# Tuning a nanobody against ribosomal protein L7ae

The surface covered by this nanobody spans two helices, neighbouring strands and adjoining loops of 50S ribosomal protein L7ae from a Clostridiaceae bacterium. It mixes hydrophobic side chains with polar and charged ones.

Target: MTAKHNKERPVEAEMTPKRVLSFIGLAAKAGKIVAGFDGVSMSIGQKTVKLVIIARDTSPGTAKKIESLCNNEHVPVYRFFEKDAIGDALGKSPKAIVAVTDDNFSKEIANKLDRLIRTMAE

Starting nanobody: QVQLQESGGGLVQPGGSLRLSCAASGSVSIFTIRGWYRQAPGKQREPVAISYNNRPPSYAEPVKGRFTISRDNAQNKVYLQMNSLKPEDTAVYYCWLFNFEEFKVSWGQGTQVTVSS

Folding the sequences together gives this model.
Amino acid sequence: MTAKHNKERPVEAEMTPKRVLSFIGLAAKAGKIVAGFDGVSMSIGQKTVKLVIIARDTSPGTAKKIESLCNNEHVPVYRFFEKDAIGDALGKSPKAIVAVTDDNFSKEIANKLDRLIRTMAE
Amino acid sequence: QVQLQESGGGLVQPGGSLRLSCAASGSVSIFTIRGWYRQAPGKQREPVAISYNNRPPSYAEPVKGRFTISRDNAQNKVYLQMNSLKPEDTAVYYCWLFNFEEFKVSWGQGTQVTVSS
């Protein structure tokens, strides 16, 4: 099973990591993103977080701390992208952790990430 | 490297039930995405059910209301409860997971489910 994306109809546009990061940038411009360990940790405690993305190059200790907070508050987590890629999408320095605080943006970002993961399965 | 082992397949009559189990070796994040695909003879492998941590599971339309996916994070297992089975459900069922640490999908060997009179 090596051919991907060409099943039922023409793929309107292939989902790529760059497209997901661009959409995260839109969420940030709309004021729906919190970045960095301290800000994200506080926001999880305030119950405003709908989705967390932890960069793949985040230290295991930091990742475990965020995952524990998210699990306690029933927040979904993805391990995706690199710190530099996340930072670039936000127009900021490298970021290990980003949180989405809007339900609609969160659902769309998760759906896009799921599409990326499914193409890796097929 | 995560290894997956399915169990619980078999032959069952229409209307019957089966419970599939999938054990994963090693330690994986509780946020791994994992679930079940199936492949019927002459068809492409298709998703059946996907389990997320802290999100509702996803089901393929033909199985909604009949199949239930669940996970046991402590035992590193995922289950598929299959009720009201139909001949159309006959397939090899594959456990899979996405390993965030290795950034890879892992597949089990598959377990045969046959629904026949």

All structures and binding effects here were computed, not measured in a laboratory. Numbering runs sequentially along each chain, without an antibody scheme. Replacements were made in the nanobody, and the residues they touch belong to the target. Each variant was built on the running best and compared with it.

## 1. R34M+N54Q+V105Y

In CDR1, R34 had no steady contact. N54 in CDR2 lay against target H74, V75 and P76, hydrogen-bonding to the V75 backbone, while V105 in CDR3 touched M120 and A121.

The predicted effect was neutral, so the starting design stayed. Q54 traded the backbone bond for bonds to target N71 and H74, Y105 reached I117, and M34 remained uninvolved. Nanobody W96 lost I117, perhaps offsetting the gains.

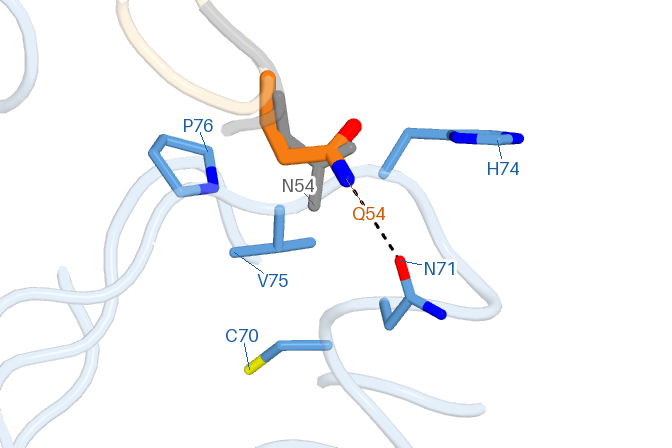
N54Q beside target N71, H74, V75 and P76, with the old side chain gray, the new one orange and target residues blue. The close-ups each come from a single predicted structure, whose polar contacts are dashed; the discussion ignores those that don't recur across predictions.

## 2. S29R+F31G+V105T

S29 in CDR1 hydrogen-bonded to target E67, and nearby F31 covered E67, C70, N71, P76 and V77. V105 touched M120 and A121.

Together these had a negative predicted effect. T105 kept its contacts, and R29 formed a salt bridge with target E67 but approached the like-charged R79. G31 only grazed V77, so lost packing and repulsion probably outweighed the bridge.

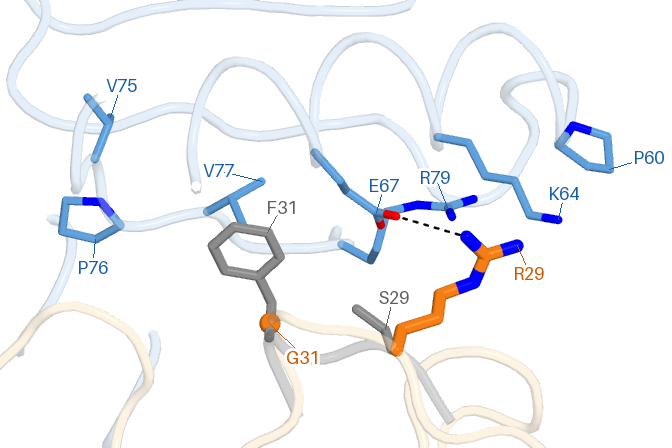
F31G and S29R near target E67, P76, V77 and R79.

## 3. F98E+F100N

Both phenylalanines sat in CDR3, F98 against target I117 and M120, and F100 against Y78 and R79.

The predicted effect was strongly negative, and the nanobody could not be placed reliably. Charged and polar groups were probably poor substitutes for rings covering a largely hydrophobic surface.

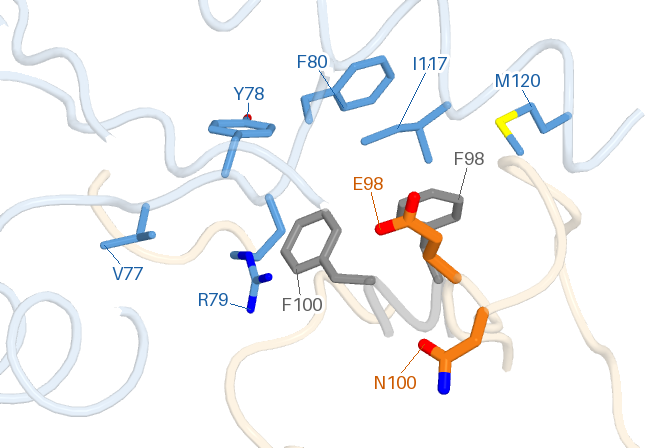
F100N and F98E laid onto the earlier design's pose, near target Y78, R79, I117 and M120.

## 4. N53E+N54D

In CDR2, N53 hydrogen-bonded to target N71, and N54 lay along H74, V75 and P76.

This pair was negative in the prediction. E53 made no lasting contact, and D54 retained only P76. The acids lost the amides' hydrogen bonds, plausibly because carboxylates cannot act as donors.

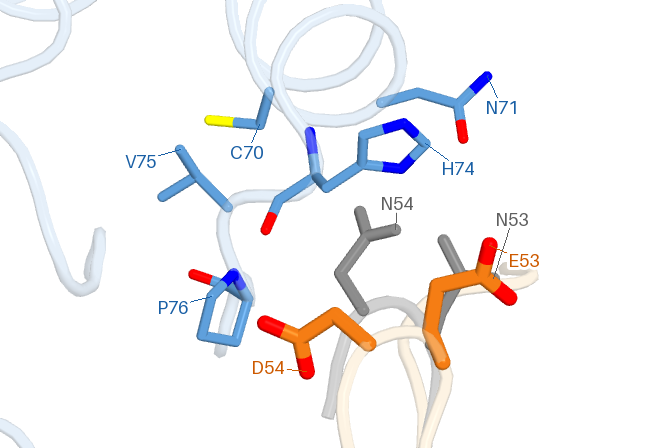
N54D and N53E beside target N71, H74, V75 and P76.

## 5. R55P+F100S

R55 in CDR2 touched target P76, hydrogen-bonded to Y78 and formed a salt bridge with D114. F100 rested on Y78 and R79.

A large negative effect was predicted. P55 had no steady partner, and S100 kept only R79. Both replacements abandoned target Y78, and either could explain the drop.

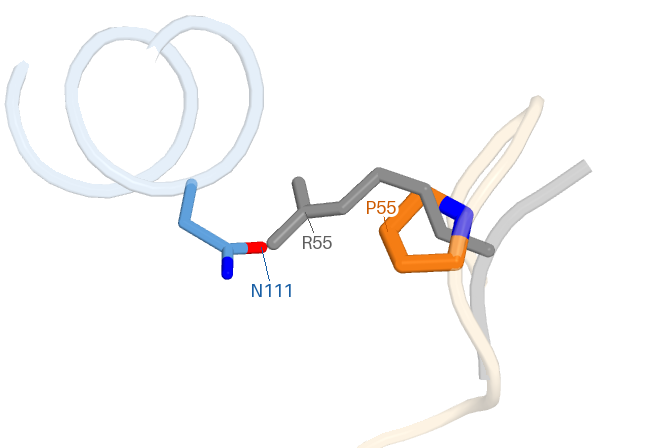
R55P near target N111, with the old binder laid onto the new pose.

## 6. F31L+N53S

F31 spread across the target's E67 helix and onto P76 and V77, while N53 bonded to N71.

The predicted effect came out negative. L31 held only E67 and V77, S53 merely brushed P76, and nanobody I30 also left N71. Uncovering target N71 was a likely cost.

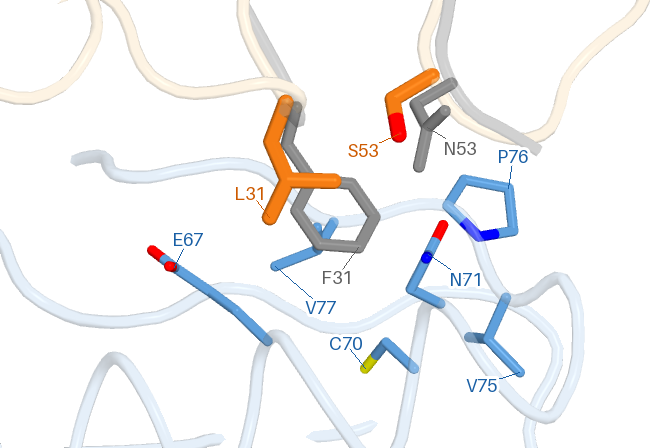
F31L and N53S near target E67, N71, P76 and V77.

## 7. F31I+N54G

F31 covered its patch around target N71, and N54 followed the H74 loop.

Again, the predicted effect was negative. I31 retained E67 and V77, while G54 scarcely reached H74 and P76. Besides thinner packing, the approach of nanobody E101 to target E67 may have added repulsion.

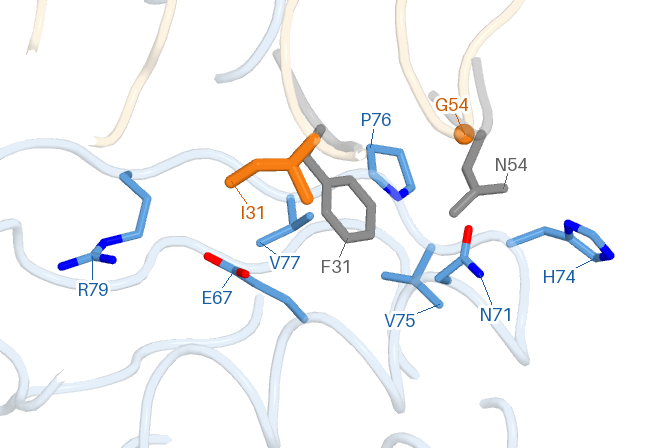
F31I and N54G near target E67, H74, P76 and V77.

## 8. R55K+F98V

R55 linked target P76, Y78 and D114, and F98 covered I117 and M120.

The prediction showed a strongly negative effect. K55 preserved only the D114 salt bridge, V98 touched only I117, and nanobody N54 lost H74 and V75. Keeping charge and hydrophobicity was apparently insufficient without the original shapes.

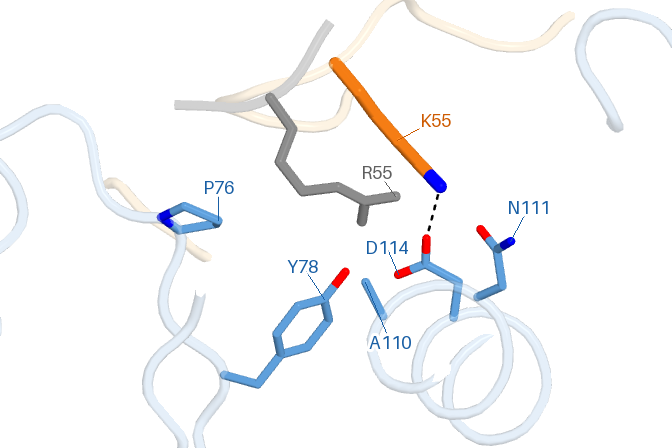
R55K among target P76, Y78, A110, N111 and D114.

## 9. Y52R+N54Q+V105S

Y52 in CDR2 touched and hydrogen-bonded to target D114. N54 lay on the H74 loop, and V105 on M120 and A121.

The predicted effect was positive, and this variant became the running best. R52 formed a salt bridge with target D114, Q54 kept the loop packing, and S105 made only light contact. Nanobody I33 and F100 both reached I117. A second arginine at the acidic D114 is a plausible explanation, though it was not tested alone.

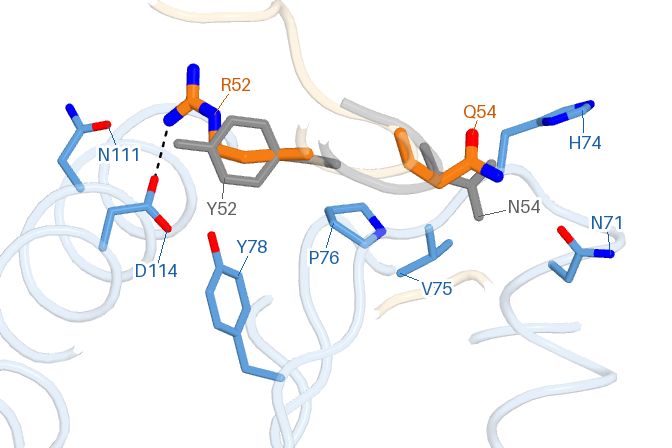
N54Q and Y52R near target H74, V75, P76 and D114.

## 10. F31R+Q54L+F98M

F31 covered the patch from target E67 to V77, Q54 lay on the H74 loop, and F98 touched I117 and M120.

The predicted effect was sharply negative, with no dependable binding pose. Losing two rings and an amide may have weakened too many sites at once.

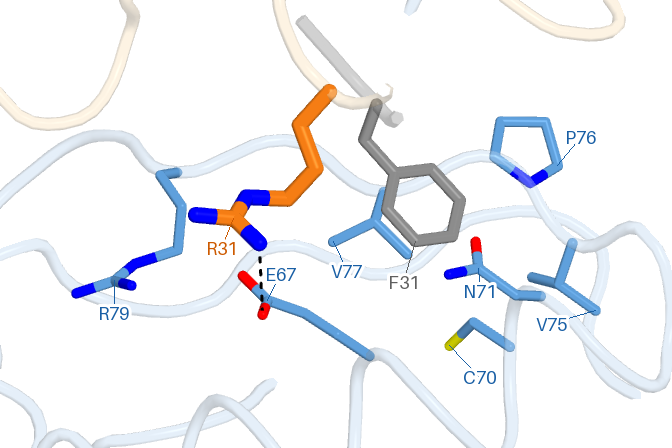
F31R near target E67, N71, P76, V77 and R79.

## 11. F31I+N53F

F31 still covered target N71, P76 and V77, along with E67 and C70. N53 now only brushed N71 and P76.

With a positive predicted effect, this variant took over as the running best. I31 touched target E67, V77 and R79, while F53 covered N71, P76 and V77. F31I had also appeared in the unfavorable variant 7, so it may depend on a neighbouring ring filling the space it vacates.

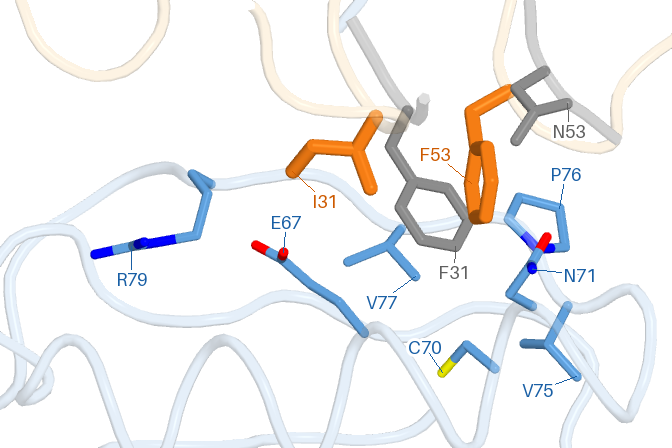
F31I and N53F near target E67, N71, P76, V77 and R79.

## 12. F53V+F98M+F100M

F53 covered target N71, P76 and V77. F98 touched I117 and M120, and F100 touched Y78, R79 and I117.

This combination had a large negative predicted effect. V53 barely reached the target, M98 kept its partners, and M100 shifted from Y78 toward F80 and R56. New polar contacts from nanobody M100 and E101 apparently could not make up for the missing rings.

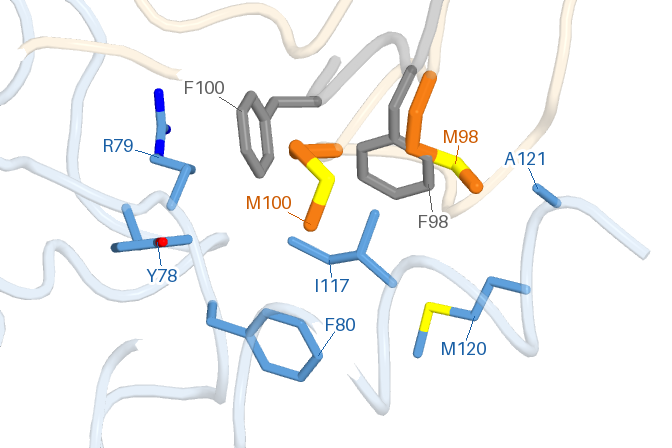
F100M and F98M near target Y78, R79, F80, I117 and M120.

## 13. Q54A+F98V+S105Q

Q54 now hydrogen-bonded to target N71 and H74 as well as lining the loop. F98 covered I117 and M120, and S105 grazed M120 and A121.

The effect was predicted to be strongly negative, and no trustworthy pose emerged. Shortening both Q54 and F98 probably removed support on opposite sides of the interface.

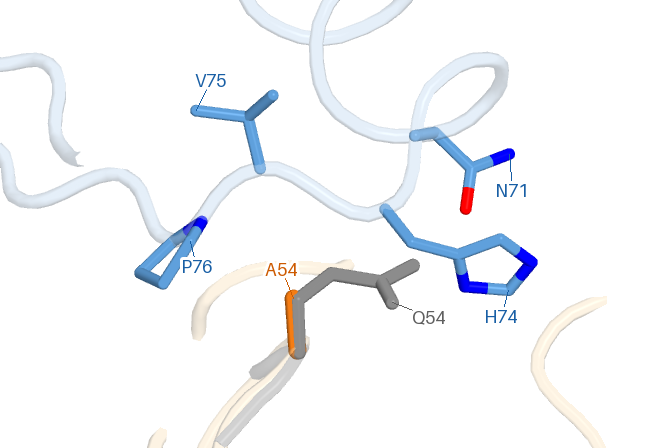
Q54A beside target N71, H74, V75 and P76.

## 14. T32D+K104R+S105I

Neither T32 in CDR1 nor K104 in CDR3 had a steady partner, and S105 lightly touched target M120 and A121.

The predicted effect was about neutral, leaving the running best unchanged. D32 and R104 made no lasting contacts. I105 sat more closely on M120 and A121, but nanobody Y37 lost A121, possibly cancelling the gain.

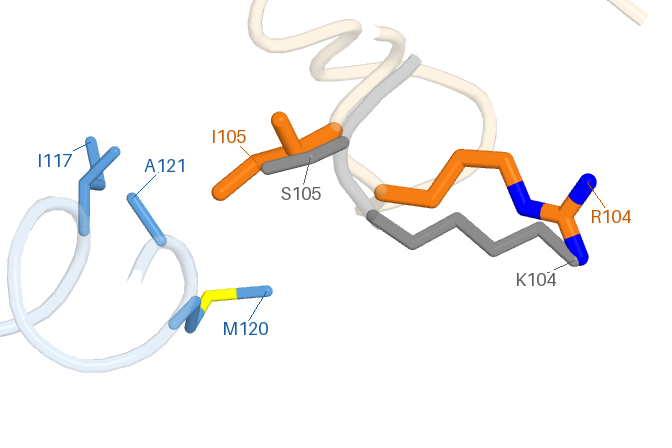
S105I and K104R near target I117, M120 and A121.

## 15. F53Y+W96Y

F53 rested on target N71, P76 and V77, and W96 in CDR3 on I117 and A121.

Although both positions stayed aromatic, the predicted effect was strongly negative. Y53 gained hydrogen bonds to N71 but lost P76, and Y96 lost I117. Hydrophobic coverage seemed to matter more than the added bonds.

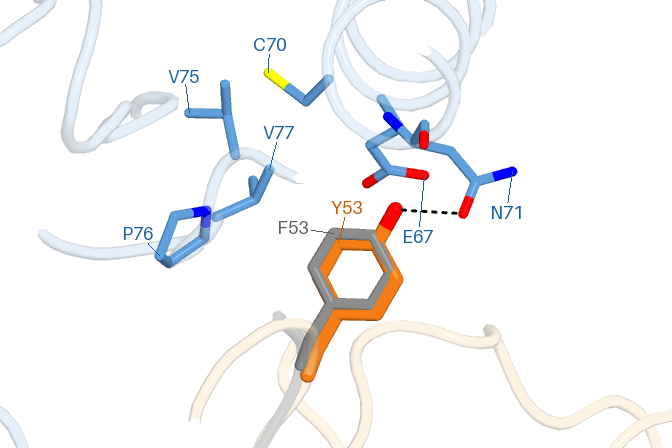
F53Y near target N71, P76 and V77.

## 16. F53N+Q54G

Together, F53 and Q54 covered target N71 and the stretch from H74 to V77.

Replacing them produced a large negative predicted effect. N53 and G54 made only glancing contacts, and the hydrogen bonds to N71 and H74 disappeared. Both were probably too small to fill this site.

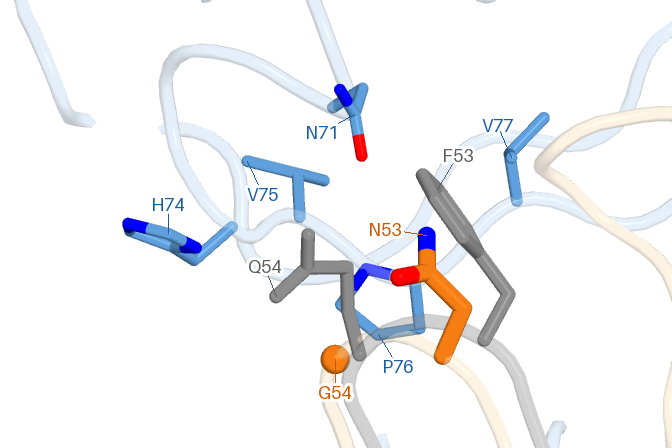
Q54G and F53N beside target N71, H74, P76 and V77.

## 17. I31Y+R55K

I31 touched target E67, V77 and R79. R55 lay against P76, Y78 and A110, hydrogen-bonded to Y78 and N111, and paired with D114.

The predicted effect proved strongly negative. K55 kept only its packing on P76 and A110. Y31 bonded to the E67 backbone, but nanobody F53 lost P76 and V77, perhaps through crowding. As in variant 8, lysine did not reproduce arginine's network.

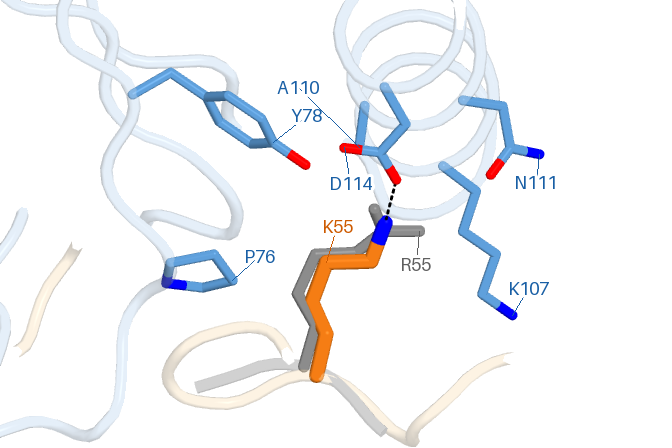
R55K among target P76, Y78, A110, N111 and D114.

## 18. R52V+R55I

Both arginines formed salt bridges with target D114, and R55 also bonded to Y78 and N111.

The predicted effect was heavily negative, and the pose became uncertain. Hydrophobic side chains could supply neither the charge nor the hydrogen bonds, which likely explains the loss.

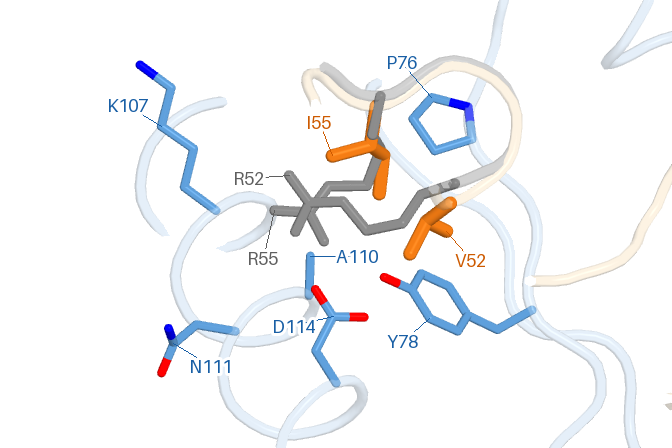
R55I and R52V near target Y78, N111 and D114.

## 19. T32D+R34M+K104R

None of T32, R34 and K104 touched the target steadily.

The predicted effect was positive, making this the running best. The new residues had no steady partners either, so contacts do not explain the gain. Each replacement had appeared in a neutral variant, suggesting an indirect effect that depends on the combination.

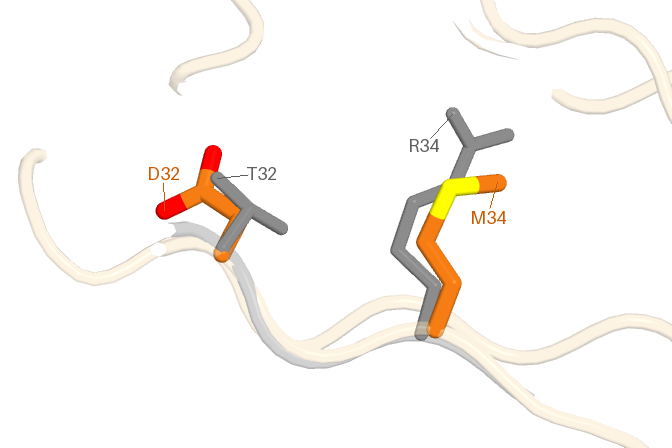
T32D and R34M, with no target residue close enough to be drawn.

## What the predictions favor

Variant 19 was the overall best, with a confidently modelled interface and a large positive predicted effect relative to the start. It carried F31I+T32D+R34M+Y52R+N53F+N54Q+K104R+V105S.

Final nanobody: QVQLQESGGGLVQPGGSLRLSCAASGSVSIIDIMGWYRQAPGKQREPVAISRFQRPPSYAEPVKGRFTISRDNAQNKVYLQMNSLKPEDTAVYYCWLFNFEEFRSSWGQGTQVTVSS

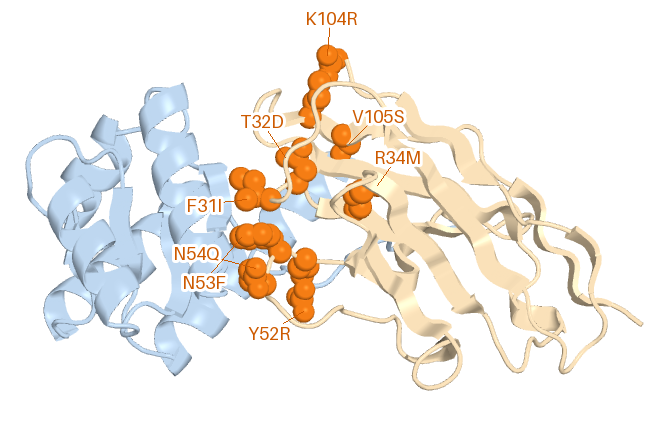
The final complex, with the target pale blue, the nanobody pale orange and side chains that differ from the start as orange spheres.

The predictions favor large aromatic residues in CDR3: W96, F98, F100 and F103 covered target Y78, R79, F80, I117, M120 and A121. In CDR2, they favor arginines at 52 and 55 facing target D114, with R55 also bonding to Y78 and N111. The patch around target N71, P76 and V77 suited a phenylalanine, best placed at nanobody position 53 beside I31, with an amide at 54 along the H74 loop. Position 105 appeared more tolerant.

Because replacements were always combined, these preferences remain inferences. The predictions argue against replacing R55, even with lysine, shrinking the CDR3 rings, putting acids at 53 and 54, or leaving the patch around target N71 uncovered.